Mutating a minibinder against an AAA domain-containing protein

The target is an AAA domain-containing protein from Sinosporangium album, possibly a single domain of it.

Target sequence: MLPSVRTFIFIAGAPGVGKSTTAQLLRDRLDSPLFEFGWIPEFRNTGTRLTTYREDEALAFENLALVAKNYARHGFKNIIITDLEDKRIGELAEVYADYDYALFTLRMKDQGLLRRVC

Starting binder sequence: QEEEEEEEEEEGLLQRRFNIGDYEIEIISEEKPNAIQAEFLEAVMEQIEAQGNKLSDEDREKIRKAKKKRFN

The two are predicted to dock like this:
Amino acid sequence: MLPSVRTFIFIAGAPGVGKSTTAQLLRDRLDSPLFEFGWIPEFRNTGTRLTTYREDEALAFENLALVAKNYARHGFKNIIITDLEDKRIGELAEVYADYDYALFTLRMKDQGLLRRVC
Amino acid sequence: QEEEEEEEEEEGLLQRRFNIGDYEIEIISEEKPNAIQAEFLEAVMEQIEAQGNKLSDEDREKIRKAKKKRFN
């Protein structure tokens, strides 16, 4: 009767597919922590040392992993992580090598009509 | 033509497609069937309904059956 448990749950998908909303609903259903990559701030005055976007993204990805793993160390389960850049999805097996995780990719396709939003 | 009605689920290792409103939802997972997949499917359906799309009774039944198979 109890749901399965993983340490981490990653939600990947194209922009605009509803990843954030889906992740929030899943968090509420599982009563678990949620981390969106875009929530990770710069913790410094960025005007005193110039860094590139790539350097900033890489540091934030590393910081996210540290914080999420700290939640795991404190006994939290089903820790949801979403909004990673696509290249980071290919890195999860190495970055989270010591952890049991699930990966879901969500895609939504228009059925032959992309005037969308038009 | 239940259109790929779970053709990808011969072993419970699934890529699933659903026609919901004007969209096709595709979920890709290498997980064996488990309760986390079921909760993820519920969250996806709830997100779709919250955006004003309505699920047909047939789509709801497809999801209910998929969830049941994952636990059995």

All structures and binding outcomes here are computed predictions, not measurements.

Carrying Glu24Ala + Ile36Pro + Glu42Asp, the binder is predicted to bind far worse than its parent, the starting design. The variant has no reliable pose. In the parent, Glu24 makes a backbone hydrogen bond to target Lys109, Glu42 lies against target Arg29, and Ile36, in the first helix, contacts target Ser4, Val5, Arg6, Ile9 and Phe104. Proline could distort that helix and give up this packing, although the three mutations cannot be separated.

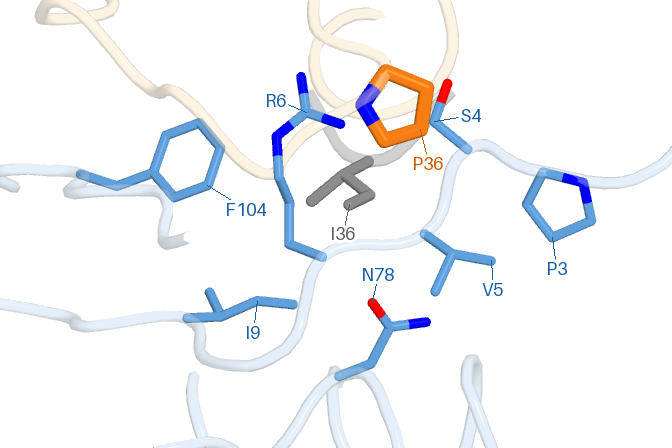
Ile36Pro near target Arg6, Ile9 and Phe104, in superposition, with the old side chain gray, the new one orange and target residues blue. Here and below, any dashes link polar atoms that lie close in one sampled model; the text follows the consensus of the predictions, so the two can differ.

The Glu30Asn variant is set against the same parent, and its predicted binding is superior. Glu30, in a binder loop, has no persistent contact. Asn30 hydrogen-bonds to the backbone of target Tyr99 and Tyr101 and rests against Tyr101. An amide can donate hydrogen bonds where a carboxylate cannot, which probably suits this stretch of backbone. Binder Glu31 loses its salt bridge to target Arg6, but the variant becomes the parent.

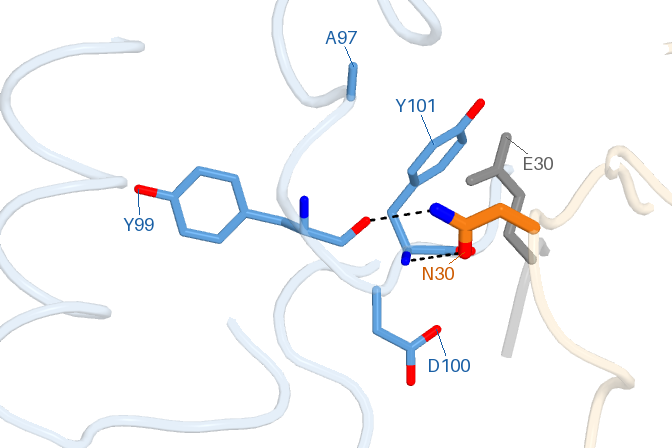
Glu30Asn beside target Tyr99, Asp100 and Tyr101, in superposition.

If Glu2Asp + Leu13Ser + Glu46Asp goes ahead, the parent is expected to be matched as a binder. Position 2 stays off the target, and Leu13 only grazes target Tyr101, so serine gives up little. Helix position 46 trades packing on target Leu25 for a salt bridge to Arg29, while binder Glu24 loses one to target Arg107. These changes may cancel, and the parent stays.

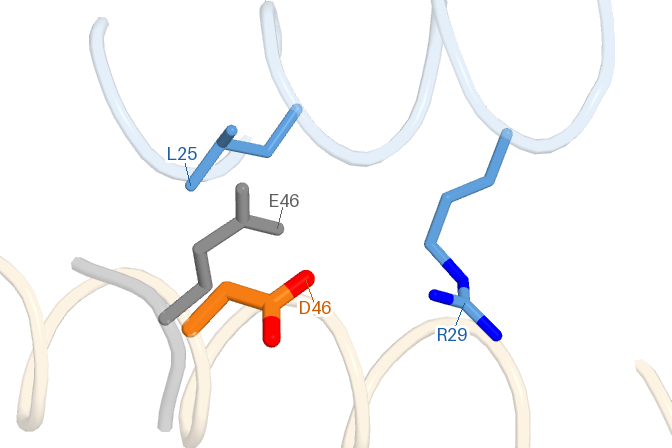
Glu46Asp with target Leu25 and Arg29.

With Ile25Glu, the binder is predicted to bind far worse than the parent, and no dependable pose emerges. Ile25 makes only slight contact with target Thr105 and Leu106, so contacts alone hardly explain the loss. It does sit in the binder's third strand, which pairs with a target strand, and a charge there may destabilize the fold or the pairing.

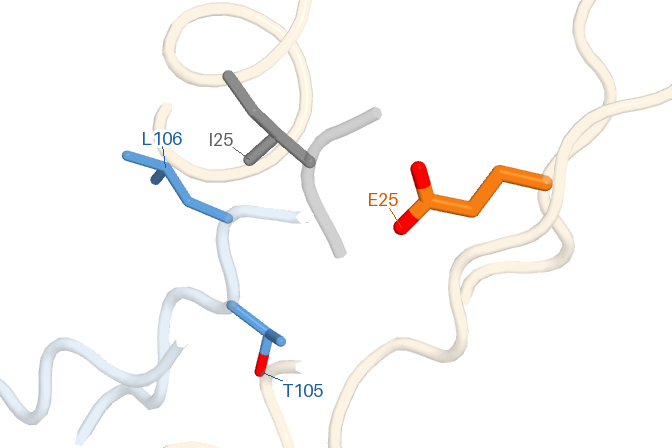
Ile25Glu near target Thr105 and Leu106, in superposition.

Set against the parent, Leu13Glu + Gly21Ala + Ile27Leu gives inferior predicted binding. Position 13 still just brushes target Tyr101, and Leu27 lies on target Phe104 as Ile27 does. The clearest difference is in a binder loop, where Gly21 makes a backbone hydrogen bond to target Lys109 and Ala21 does not. The loop may need glycine's conformational freedom, though this step does not isolate it.

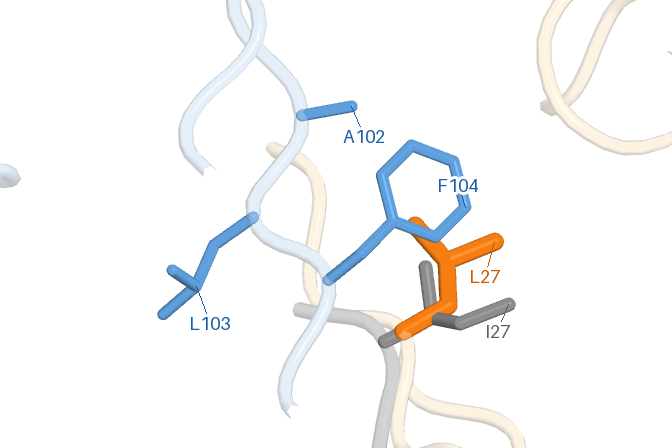
Ile27Leu against target Ala102, Leu103 and Phe104.

If Glu42Tyr is made, the parent is predicted to be outperformed. Both residues pack from the binder helix onto target Arg29, but an aromatic ring offers arginine a broader surface and possibly a cation-pi interaction. Binder Asn34 also gains a hydrogen bond to the backbone of target Val5. Tyr42 is carried forward.

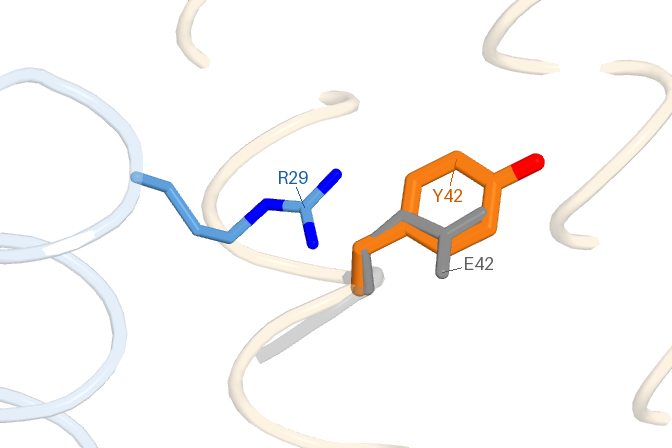
Glu42Tyr beside target Arg29.

Carrying Glu26Val + Ala35Glu + Phe71Ile, the binder is expected to bind like the parent, which is retained. Val26 keeps the main-chain hydrogen bond to target Thr105, an interaction that needs no particular side chain. Glu35 leans more fully on target Ser4 than alanine does, and position 71, in the second helix, remains off the interface.

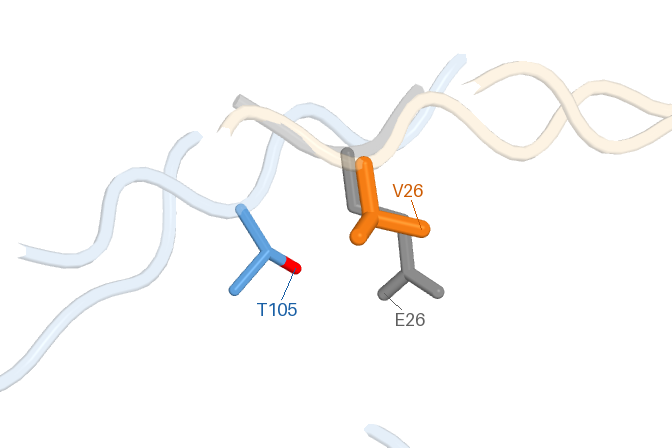
Glu26Val next to target Thr105.

The Gln51Arg variant is compared with the parent, and its computed binding is indistinguishable. Gln51 has no lasting contact, whereas the longer arginine reaches from the binder helix to the backbone of target Val17. Binder Asn19 meanwhile leaves target Lys109. The new hydrogen bond brings no net gain, and the mutation is not kept at this step.

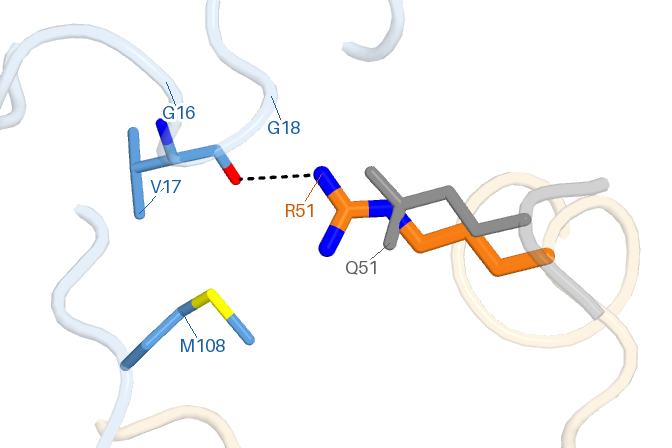
Gln51Arg near target Gly16, Val17, Gly18 and Met108.

Should Glu26Arg + Ile28Val + Gln47His go ahead, the parent is predicted to be matched, so it stays. Strand positions 26 and 28 preserve their backbone bonds to target Thr105 and Leu103, although the smaller Val28 no longer packs on Leu103. His47 covers target Gly18 and Thr21 as glutamine does. Even a charge reversal at 26 appears tolerable while the strands remain paired.

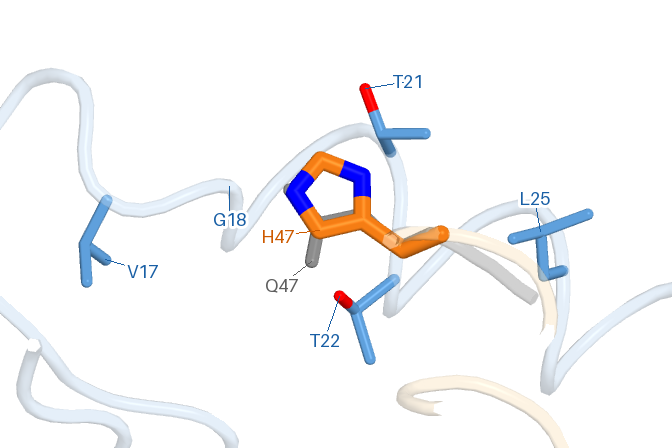
Gln47His near target Gly18, Thr21 and Thr22.

Carrying Asn19Gln + Glu39Tyr + Val44Tyr, the binder is predicted to bind worse than the parent. Gln19 loosens the contact with target Lys109. Tyr39 lies on target Arg29 and Leu30 but forfeits the salt bridge to Arg29, and binder Tyr42 loses that arginine too. Tyr44 presses on target Thr22 and Leu106, which valine only skims, while binder Tyr23 loses its hold on Leu106 and the Val17 backbone. The added rings may crowd out useful neighbors, but no one mutation can be blamed.

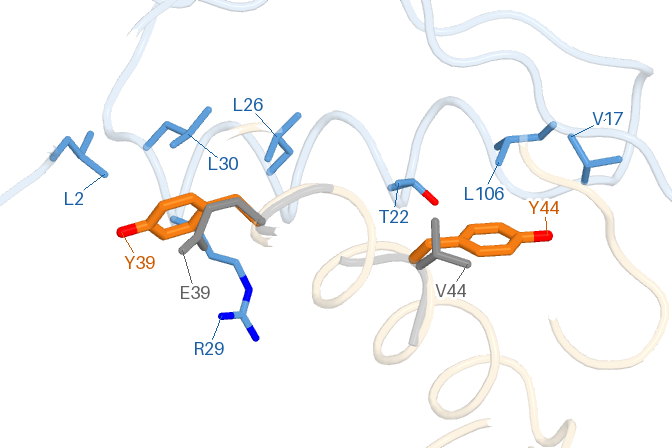
Glu39Tyr + Val44Tyr with target Thr22, Arg29, Leu30 and Leu106.

When Glu31Ile + Gln47Met + Gln51Arg is set against the parent, predicted binding is superior. Loop residue Ile31 packs on target Asp100 as glutamate does, but without putting an acid beside an acid, and binder Asn30 now touches Asp100 too. Met47 keeps the contacts with target Gly18 and Thr21, and Arg51 hydrogen-bonds to the backbone of target Gly16. Since Arg51 alone gives no gain, relief of charge repulsion is a plausible but unproven explanation. All three enter the parent.

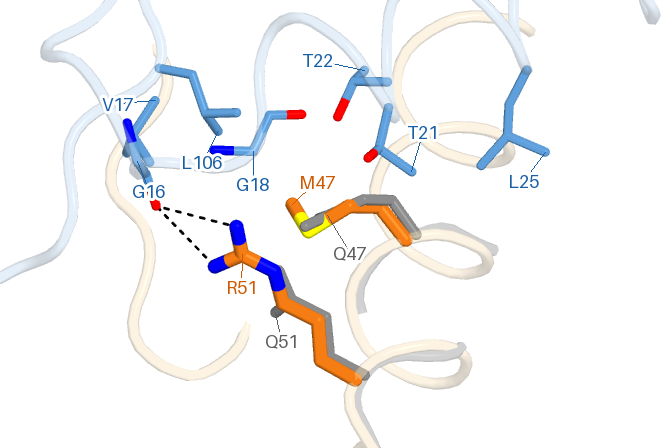
Gln47Met + Gln51Arg near target Gly16, Val17, Gly18 and Thr21.

If Tyr23Leu goes ahead, the parent is expected to be equaled. Tyr23, in the pairing strand, hydrogen-bonds to the backbone of target Val17 and packs on Val17, Leu106 and Met108. Leucine retains only Met108, and binder Phe40 replaces Val44 against target Leu106. The tyrosine's extra contacts therefore seem dispensable, though it stays in the parent.

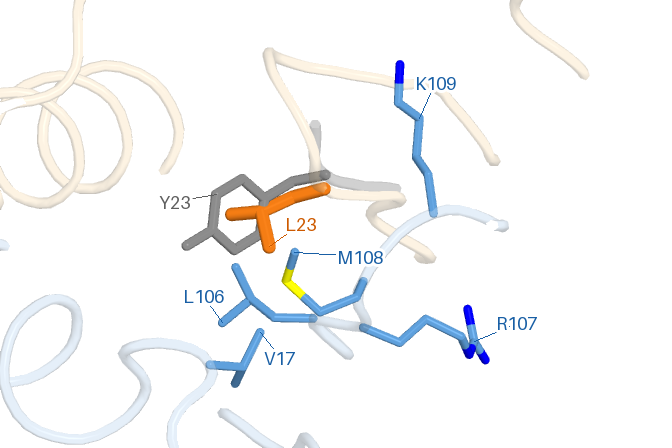
Tyr23Leu among target Val17, Leu106 and Met108.

With Glu2Pro, the binder is predicted to bind like the parent. Neither residue makes a persistent target contact from this N-terminal loop, where proline presumably has little structure to disturb. Glu2 is retained.

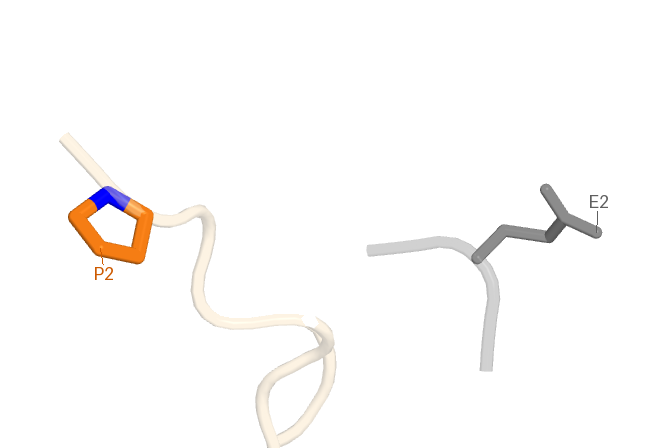
Glu2Pro in superposition, with no target residue near enough to draw.

The Ile25Glu + Glu26Val + Ile27Asp variant is set against the parent, and its predicted binding is far inferior. Ile25 and Ile27 pack on target Leu106 and Phe104, whereas the acids make only glancing contacts. Val26 keeps the backbone bond to target Thr105 but loses a salt bridge to Arg107, and binder Asn30 loses its bonds to target Tyr99 and Tyr101. Ile25Glu is very damaging alone and Val26 is tolerated in another combination, so charge on the strand's hydrophobic face is the likely cause.

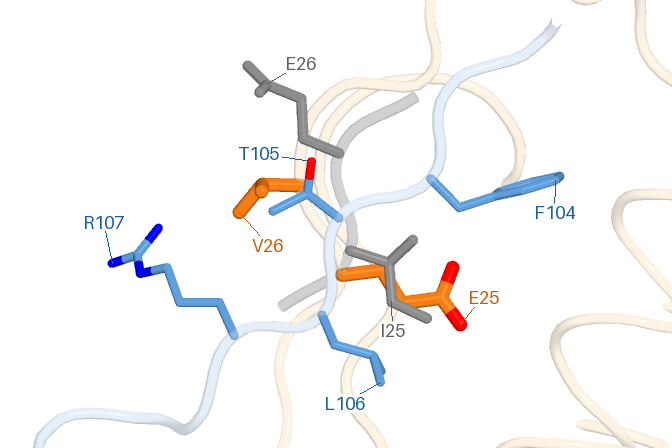
Ile25Glu + Glu26Val along target Phe104, Thr105, Leu106 and Arg107.

If Pro33Val is introduced, the parent is predicted to be matched. Pro33, in the loop before the binder helix, scarcely reaches target Ala102. Valine packs against it, and binder Phe40 picks up target Leu26, but these small hydrophobic additions apparently count for little. The parent is unchanged.

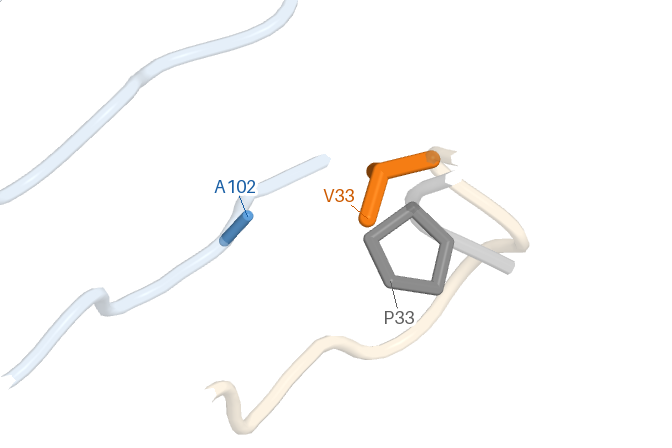
Pro33Val beside target Ala102.

Carrying Met47Gln, the binder is again expected to bind like the parent. The restored glutamine gives up target Gly18, keeps Thr21 and hydrogen-bonds to Thr22. Methionine thus seems unnecessary for the earlier triple mutant's gain, which points toward Ile31, alone or with Arg51. Met47 remains.

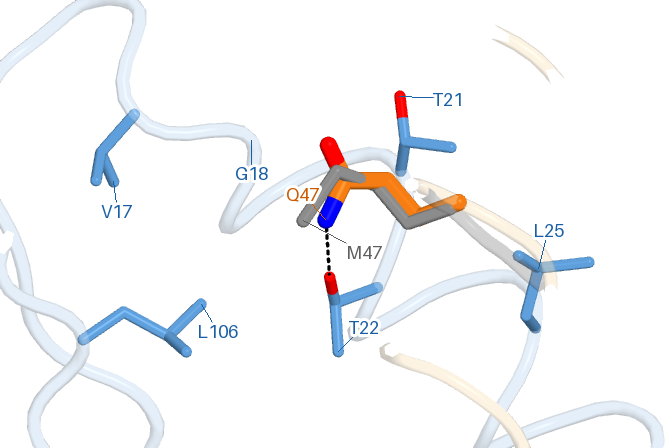
Met47Gln near target Gly18, Thr21 and Thr22.

The best design overall carries Glu30Asn + Glu31Ile + Glu42Tyr + Gln47Met + Gln51Arg. It has a confidently modelled interface and is predicted to bind far better than the starting design.

Final binder sequence: QEEEEEEEEEEGLLQRRFNIGDYEIEIISNIKPNAIQAEFLYAVMEMIEARGNKLSDEDREKIRKAKKKRFN

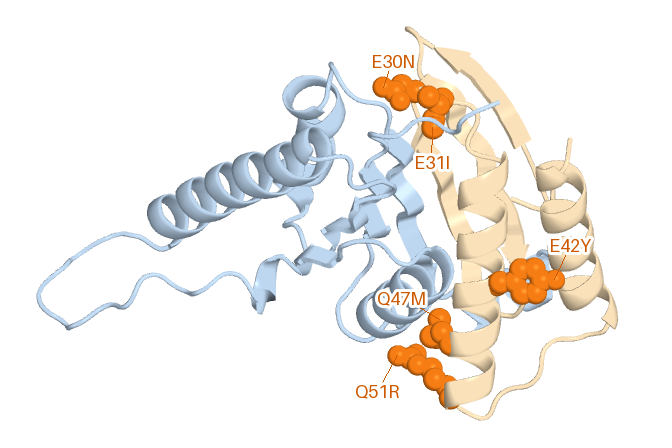
The final complex, with the target pale blue, the binder pale orange and side chains differing from the start as orange spheres.

For this target, the predictions favor a binder strand paired with target Leu103, Thr105 and Arg107, with hydrophobic side chains at binder positions 25 and 27 against target Leu106 and Phe104. Positions 23, 26 and 28 accept some variation. Before the strand, Gly21 seems worth keeping for its bond to target Lys109. After it, the models prefer asparagine at 30 for the backbone of target Tyr99 and Tyr101, and probably a nonacidic residue at 31 beside target Asp100.

On the binder helix, the modelled interface rests on hydrophobic Ile36 and Phe40 against target Ile9, Ile11 and Phe104, and on Ala43 against target Leu25 and Leu26. Target Arg29 appears well served by acids at binder positions 39 and 46 with tyrosine at 42, while position 47 takes glutamine, histidine or methionine. The predictions argue most clearly against charge on the strand's hydrophobic face. More tentatively, since these come only in combinations, they disfavor proline at 36 and bulky rings at 39 and 44.